Student: The target is the phage head-tail adapter protein from Lactococcus raffinolactis.

Target sequence: MATFFVERYAEVGLNRLKEPIYQWQRDSDPVNGWFDMLTGDEASSTNSFIAESSHIFVTEDVTLDISSQCRLYNNKSGLTFEITYVDNPVELDHHLEIYCKRVV

Starting minibinder: NEEEEELRELKEELRELKEAYGRHLRYYQKAKEEYEEFVRRRRRRRRRRRDEEEEEEIEQRLKREVKGYERVLRFFERRMERLEKEIEELQ

Predicted complex (target, then binder):
């Protein structure tokens, strides 16, 4: 099972001019699931966010608060992935499909 | 030692994936049965036009659910096949 941490872009304080400072904040709890490269079938998808993605992360943690504004971090590899699309395809809360691409 | 640990991790992932596959296979089978039964009932019954629109919406929802399970099952199958190949290559 692959382990990732969700990162969120959040206000962490104010600068000297009382303006917000935003930084990526890493969740302390890991998310477990299955991580793999997308196949050519997804590349032909009519959903442009899916078509531009390189990887998918599948998790059964359906209560995860996650969106395309978040990103995924793998502490074993040190790699970060930008989330392009989050799908709960069956609406019965059995799994999430998180489409992503590597941050260059 | 590192190769042994990698092999153990791959085998554990495969076991967990097989368990998840089994759960989603059962979800799929139930969803498919529900969809097929709904379609059979709908074809047998006479309907007013308003009922027809509601029934079409339900049928499309059930169809989307079946397609969703088919997609995740293909993902699990592909991942299991790849893991089995990786494990074989380390042994």
């Amino acid at each position: 099972m692959a382990t990732f941490f969700v990162e969120r872009y959040a206000e962490v304080g104010l600068n000297r001019l009382k303006e917000p400072i935003y930084q990526w904040q890493r969740d302390s709890d890991p998310v477990n699931g299955w991580f793999d490269m997308l196949t050519g079938d997804e590349a032909s998808s009519t959903n442009s966010f899916i078509a531009e993605s390189s990887h998918i992360f599948v998790t059964e943690d359906v209560t995860l608060d996650i969106s395309s504004q978040c990103r995924l971090y793998n502490n074993k590899s040190g790699l970060t992935f930008e989330i392009t699309y989050v799908d709960n395809p069956v609406e019965l809360d059995h799994h999430l499909e998180i489409y992503c691409k590597r941050v260059v | 030692n590192e190769e042994e640990e990698e092999l153990r991790e791959l085998k554990e992932e495969l076991r967990e994936l097989k368990e998840a596959y089994g759960r989603h296979l059962r979800y799929y089978q139930k969803a498919k049965e529900e969809y097929e039964e709904f379609v059979r009932r709908r074809r047998r019954r006479r309907r007013r036009r308003r009922d027809e629109e509601e029934e079409e919406e339900i049928e499309q929802r059930l169809k989307r659910e079946v397609k969703g399970y088919e997609r995740v099952l293909r993902f699990f199958e592909r991942r299991m096949e790849r893991l089995e190949k990786e494990i074989e290559e380390l042994q």

All structures and mutation effects here are inferred from a model's predictions and its scoring of the interface, not measured.

What happens with Ala20→Gly in the binder's first helix, plus Arg79→Ser and Glu88→Ala in its second?

Tutor: Predicted binding is improved, and this becomes the working design. Arg79 rests against the target's Asp36, whereas the short serine hydrogen-bonds to it. Gly20 gives up most of alanine's contact with target Trp34, and position 88 has no lasting contact either way. Binder Glu65 also gains packing against target Leu92. The hydrogen bond may help, but the three mutations can't be separated.

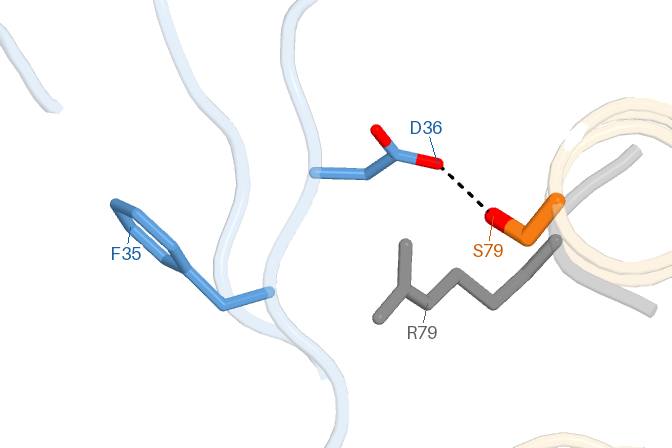
Arg79→Ser beside target Phe35 and Asp36, with the old side chain gray, the new one orange and target residues blue. Each close-up shows one of several predicted models, with close polar atoms joined by dashes; the description keeps to bonds found in a majority of the models.

Student: What about Gly68→Ala, in the second helix?

Tutor: It ranks higher and is kept. Glycine only grazes the target's Glu97, while alanine settles against target Pro89. The added methyl probably fills a small nonpolar space, and it may also steady the helix.

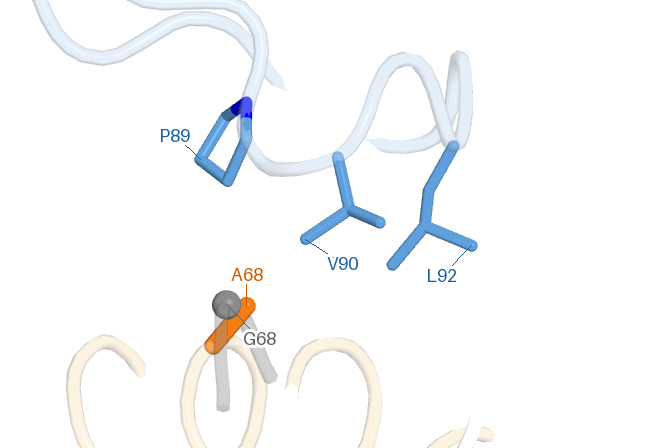
Gly68→Ala near target Pro89, Val90 and Leu92.

Student: And Glu13→Asp in the first helix with Phe75→Tyr in the second?

Tutor: Computed binding goes down, so neither is kept. Phe75 lies against the target's Trp34, Asp36, Ile56 and Val58, a largely hydrophobic patch of strands. Tyrosine retains Ile56 but shifts toward target Leu38 and Glu42, hydrogen-bonding to Glu42 and Tyr99. Asp13 gains a hydrogen bond to the target's Met1 backbone, while binder Tyr69 loses its packing on target His94. The new polar bonds may not repay the lost packing.

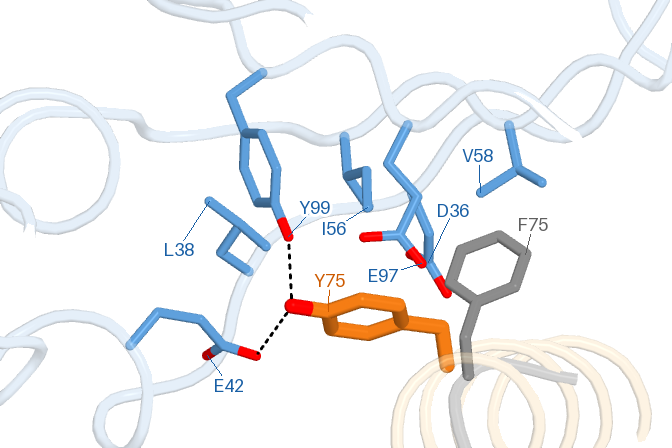
Phe75→Tyr among target Asp36, Leu38, Glu42, Ile56, Val58 and Tyr99.

Student: How does the variant with Arg23→Met, Arg61→His and Phe75→Gln fare?

Tutor: It ranks far lower, and the model can't place it reliably, so its contacts are unknown. In the working design, Arg23 forms a salt bridge with target Glu60, and Arg61 just brushes target Val90 and Glu91. Methionine can't pair with a charge, and glutamine is a poor substitute for an aromatic ring, so either loss could contribute.

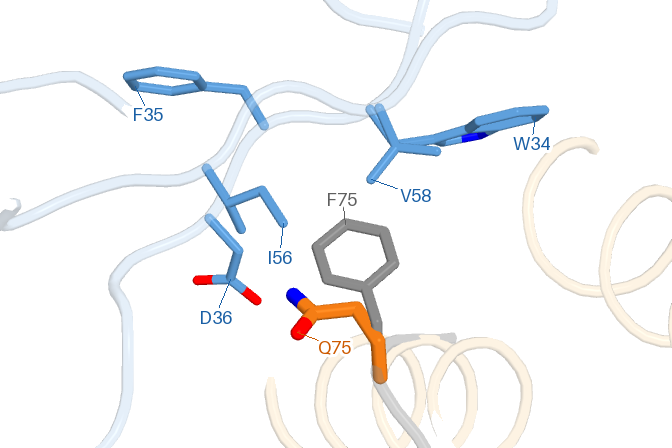
Phe75→Gln, overlaid on the earlier design's pose, with target Trp34, Asp36, Ile56 and Val58.

Student: What do Leu17→Gln and Arg71→Ser do, one in each helix?

Tutor: Predicted binding is sharply reduced, again with no trustworthy arrangement of the complex. Leu17 normally leans on the target's Trp34, and Arg71 forms salt bridges with target Asp87 and Glu97. Making a nonpolar contact polar while removing a complementary charge plausibly weakens both sites.

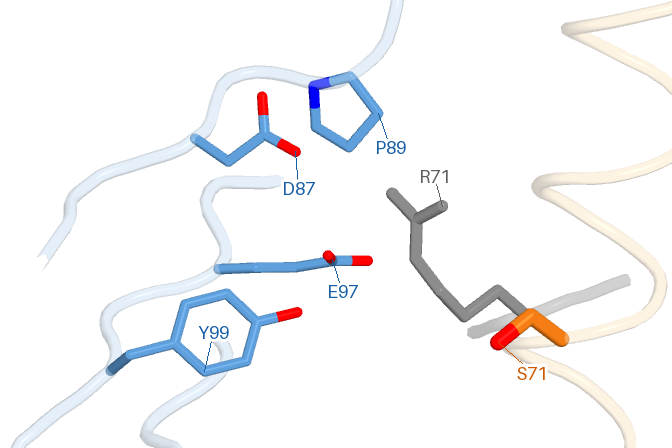
Arg71→Ser, overlaid on the earlier design's pose, with target Asp87, Pro89, Glu97 and Tyr99.

Student: And Tyr27→Leu together with Phe75→Tyr?

Tutor: That pair is far inferior by the score, and its position on the target is uncertain. In the working design, Tyr27 of the first helix sits against target His94, a contact that may favor a flat ring. Both variants carrying Tyr75 rank lower, which casts suspicion on its hydroxyl, though neither isolates it.

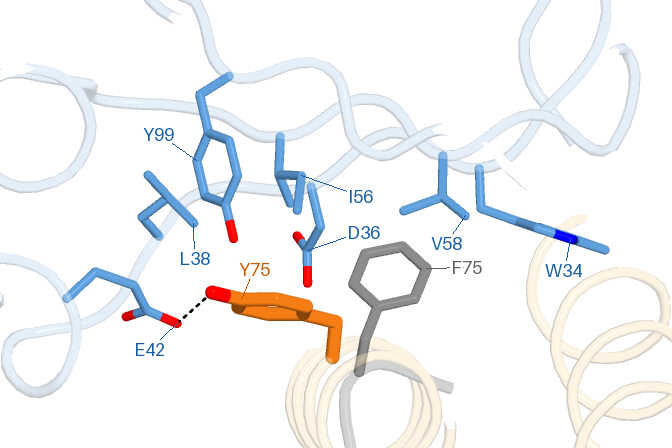
Phe75→Tyr with target Trp34, Asp36, Leu38, Glu42, Ile56 and Val58.

Student: What comes of Glu13→Ala, Glu16→Gln and Ala68→Asp?

Tutor: Computed binding goes down steeply. Asp68 loses alanine's snug contact with target Pro89 and brings a negative charge near target Glu97, probably a poor match. Gln16 still touches target Met1 but lacks glutamate's hydrogen bond to its backbone, while position 13 hardly reaches Met1 in either form. Binder Tyr69 also stops packing against target His94.

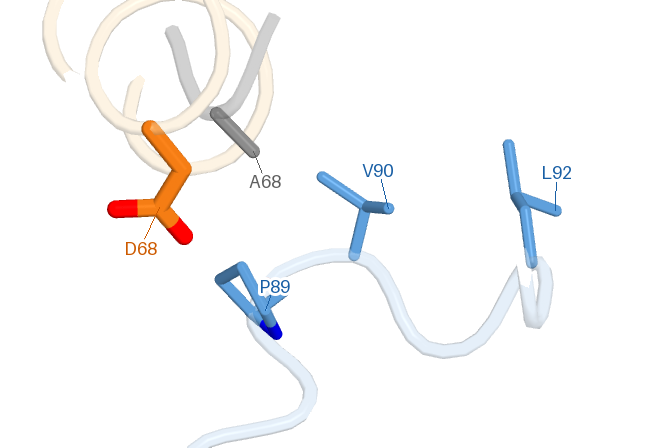
Ala68→Asp near target Pro89, Val90 and Leu92.

Student: How about Glu65→Asp and Arg71→Tyr, both in the second helix?

Tutor: The variant ranks lower than the working design. Glu65 reaches the target's loop residues Val90 and Leu92, but the shorter aspartate only skims that loop. Tyr71 contacts target Glu42, Ile56 and Glu97 and hydrogen-bonds to Glu42, at the expense of arginine's salt bridges. Lost reach or lost charge pairing could explain the drop.

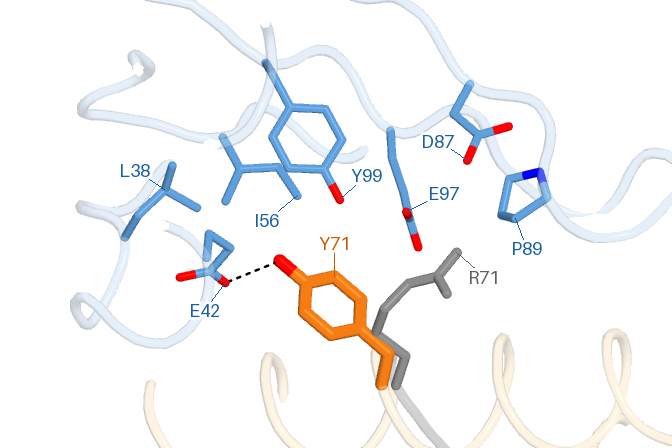
Arg71→Tyr among target Glu42, Ile56, Asp87 and Glu97.

Student: What does Phe75→Ile do alone?

Tutor: Predicted binding is greatly reduced. Isoleucine keeps the target's Ile56 but loses Trp34, Asp36 and Val58, and binder Tyr69 shifts its packing from target His94 to His95. Being hydrophobic is apparently not enough here: the patch seems to need the breadth of a phenyl ring.

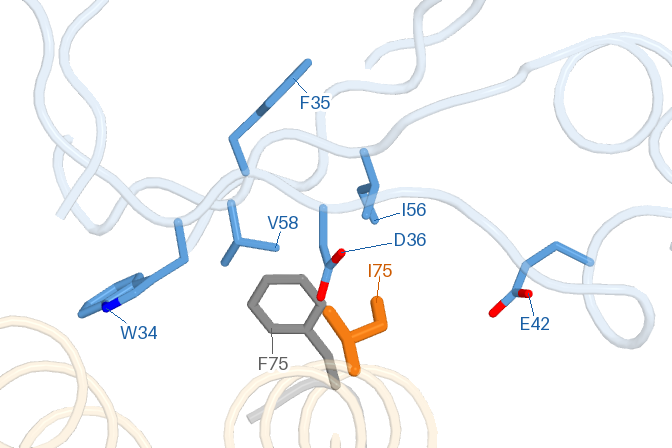
Phe75→Ile with target Trp34, Asp36, Ile56 and Val58.

Student: And Phe76→Met with Arg82→Asn, further along that helix?

Tutor: They rank far lower. Methionine still meets target Trp34, as Phe76 does, while Asn82 replaces a salt bridge to target Asp36 with a hydrogen bond. Binder Tyr69 loses its packing on target His94. The mutated positions keep their partners, but a flexible chain and a neutral amide may hold them less well than a ring and a charge.

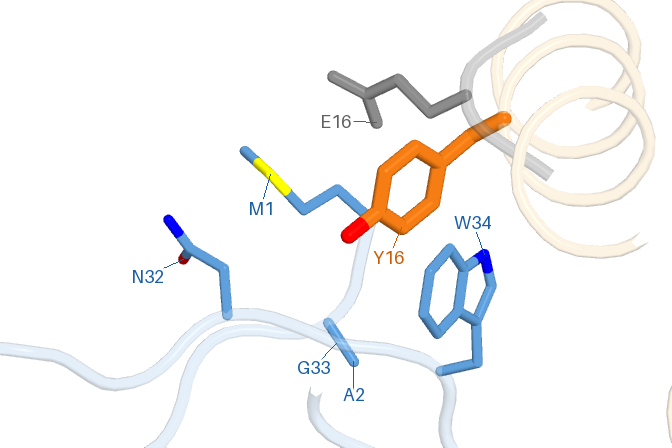
Arg82→Asn beside target Phe35 and Asp36.

Student: What happens with Glu16→Tyr, Arg23→Lys and Arg82→Glu?

Tutor: Computed binding goes down. Tyr16 spreads from the target's Met1 onto Gly33 and Trp34, with a backbone hydrogen bond to Trp34, and Lys23 preserves the salt bridge to target Glu60. Glu82, however, loses hold of target Asp36. Putting an acid near an acid may outweigh the added packing.

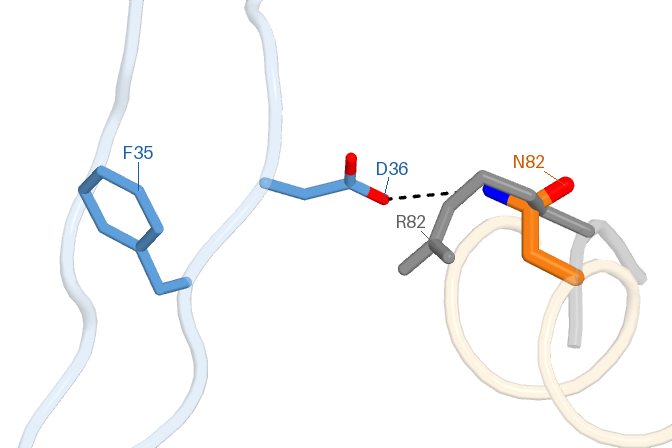
Glu16→Tyr with target Met1, Gly33 and Trp34.

Student: And Phe75→Lys by itself?

Tutor: It is far inferior by the score, leaving the working design as it is. No dependable binding geometry emerges. Lysine removes the ring and would bring a charge onto the target's Trp34, Ile56 and Val58, where shedding water is likely to be costly.

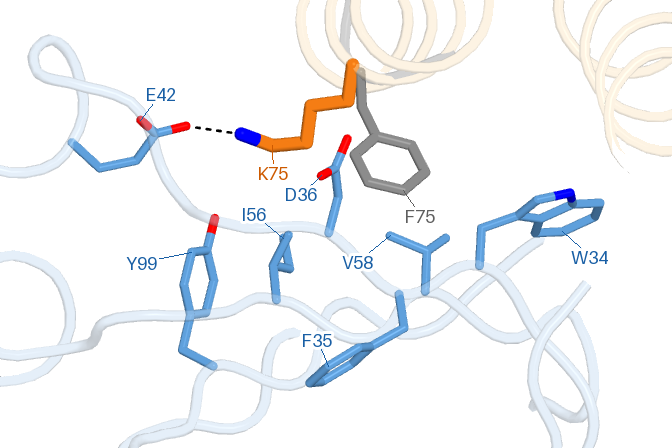
Phe75→Lys with target Trp34, Asp36, Ile56 and Val58.

Student: How do Tyr69→Phe and Val72→Leu fare, a turn apart in the second helix?

Tutor: Computed binding goes up, and both enter the working design. Phe69 stays against the target's Leu92 and His94 without tyrosine's hydrogen bond to His94, so that bond appears dispensable. Leu72 keeps valine's contact with target His95 and extends to Val58, although binder His24 loses its packing on His95. A better nonpolar fit is plausible, but neither mutation can take sole credit.

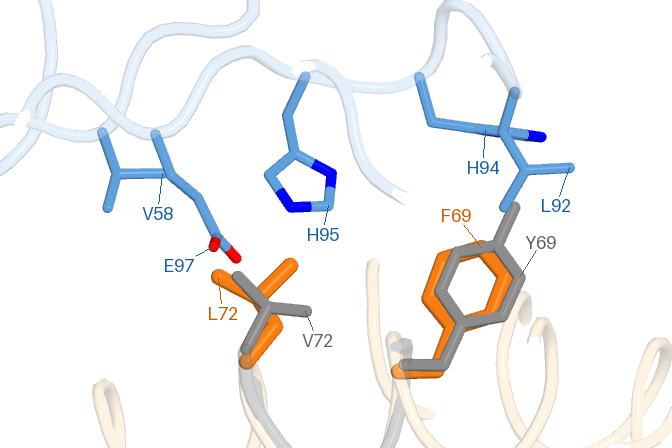
Tyr69→Phe and Val72→Leu with target Val58, Leu92, His94 and His95.

Student: What about Leu17→Thr and His24→Ser in the first helix?

Tutor: The variant ranks higher and becomes the working design. Thr17 rests on target Trp34, as leucine does. Ser24 gives up histidine's packing against target Trp34 and Glu60 and its hydrogen bond to Glu60, and merely grazes target His94. Binder Leu72 also loses target Val58. These contacts don't explain the gain.

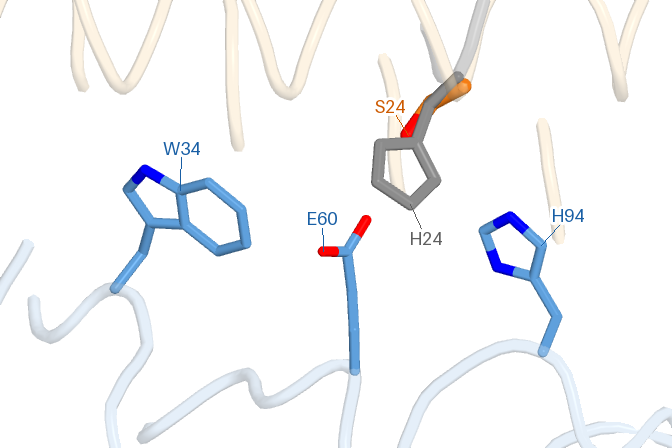
His24→Ser with target Trp34, Glu60 and His94.

Student: And Gly22→Ala, in the same helix?

Tutor: Predicted binding is essentially unchanged, so Gly22 stays. Neither residue makes lasting contact with the target. The same substitution helps at position 68, perhaps because there the methyl has a target surface to meet.

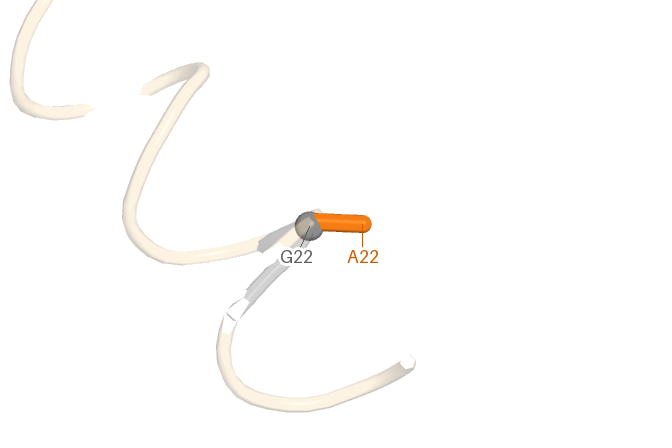
Gly22→Ala, with no target residue close enough to be drawn.

Student: What does Arg71→Lys do?

Tutor: It ranks about level and isn't adopted. In the current working design, Arg71 only brushes target Pro89 and Glu97. Lysine forms a salt bridge with Glu97 and a hydrogen bond to target Tyr99. Such polar contacts compete with water, which may be why they bring no clear benefit.

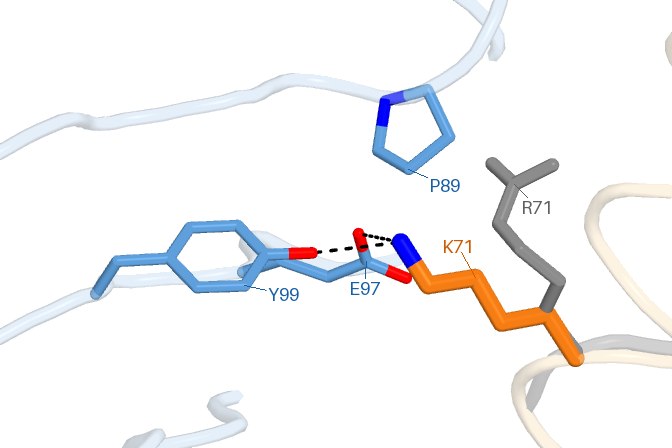
Arg71→Lys with target Pro89, Glu97 and Tyr99.

Student: And Arg71→Lys combined with Lys30→Gln and Arg64→Met?

Tutor: Computed binding stays about the same, and none is carried forward. Lys71 again bonds to target Glu97 and Tyr99, and position 30 has no steady partner before or after. Met64 lies against target Val90 just as arginine does, suggesting that this contact uses the side chain's carbons more than its charge.

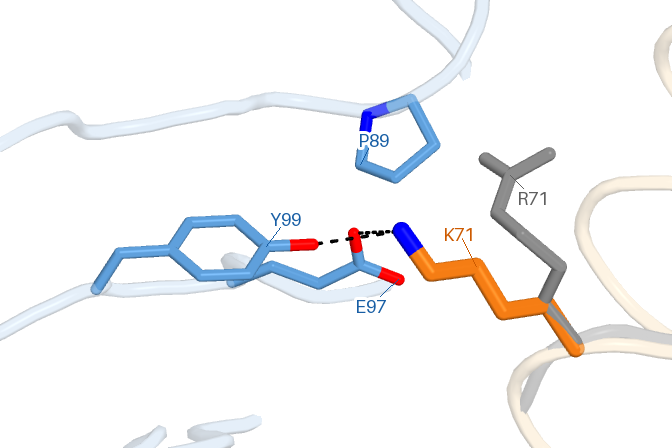
Arg71→Lys in the combined variant, near target Pro89, Glu97 and Tyr99.

Student: What comes of Glu65→Leu and Leu72→Ile?

Tutor: Predicted binding is strongly reduced. Leu65 keeps the target's Leu92 but loses Val90, while Ile72 retains target His95 and adds Val58. Those modest shifts don't account for so large a drop, and either mutation could be responsible.

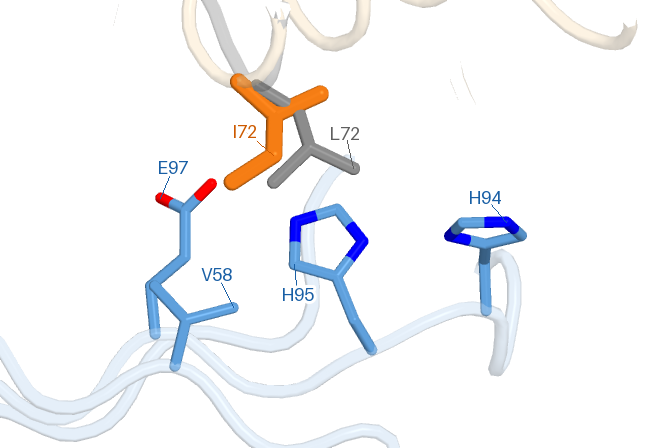
Leu72→Ile with target Val58, His94, His95 and Glu97.

Student: How about Arg23→Leu, Glu65→Gln and Leu72→Gln?

Tutor: This variant ranks far lower, with a placement too uncertain to read contacts from. Leu23 can't form arginine's salt bridge to target Glu60, Gln65 removes the charge from a side chain lying on target Val90 and Leu92, and Gln72 puts a polar group where leucine meets target His95. Any of these might contribute.

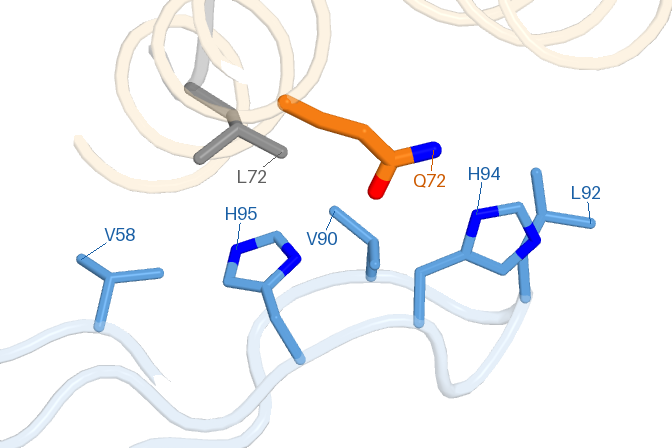
Leu72→Gln with target Val58, Val90, Leu92, His94 and His95.

Student: Which design ranks highest overall?

Tutor: The working design with Leu17→Thr, Ala20→Gly, His24→Ser, Gly68→Ala, Tyr69→Phe, Val72→Leu, Arg79→Ser and Glu88→Ala. Its predicted binding is greatly improved over the start, and its interface is modelled with confidence.

Final sequence: NEEEEELRELKEELRETKEGYGRSLRYYQKAKEEYEEFVRRRRRRRRRRRDEEEEEEIEQRLKREVKAFERLLRFFERSMERLEKEIAELQ

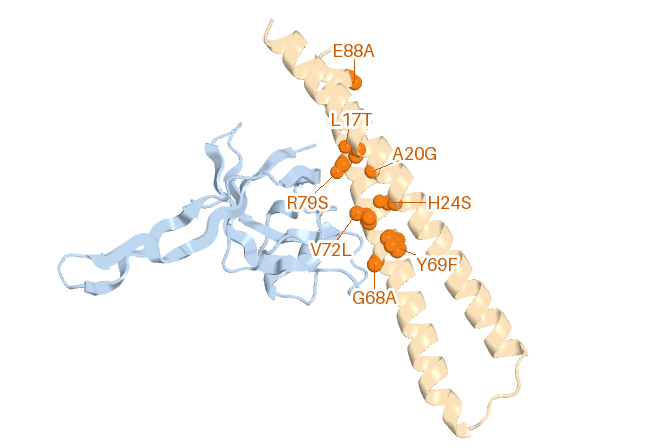
The final complex, with the target pale blue, the binder pale orange and side chains that differ from the start as orange spheres.

Student: So what does this target want from a binder?

Tutor: The predictions most clearly favor phenylalanine at binder position 75, spanning the target's Trp34, Asp36, Ile56 and Val58, and a small alanine at 68, near target Pro89. Binder Phe76 and Thr17 also cover Trp34. The target's loop from Val90 to His95 is met by rings at binder positions 27 and 69, leucine at 72, and long side chains at 64 and 65.

Around that core, the favored design pairs binder Arg23 with target Glu60, and binder Ser79 and Arg82 with target Asp36, though the evidence comes from combined mutations. Position 71 accepts arginine or lysine.

The predictions argue against isoleucine or lysine at 75. More tentatively, they disfavor tyrosine or glutamine there, acids at 68 or 82, replacing Glu65, and removing the positive charge at 23 or 71. They favor preserving the aromatic core and its nearby charge pairs over simply adding hydrogen bonds.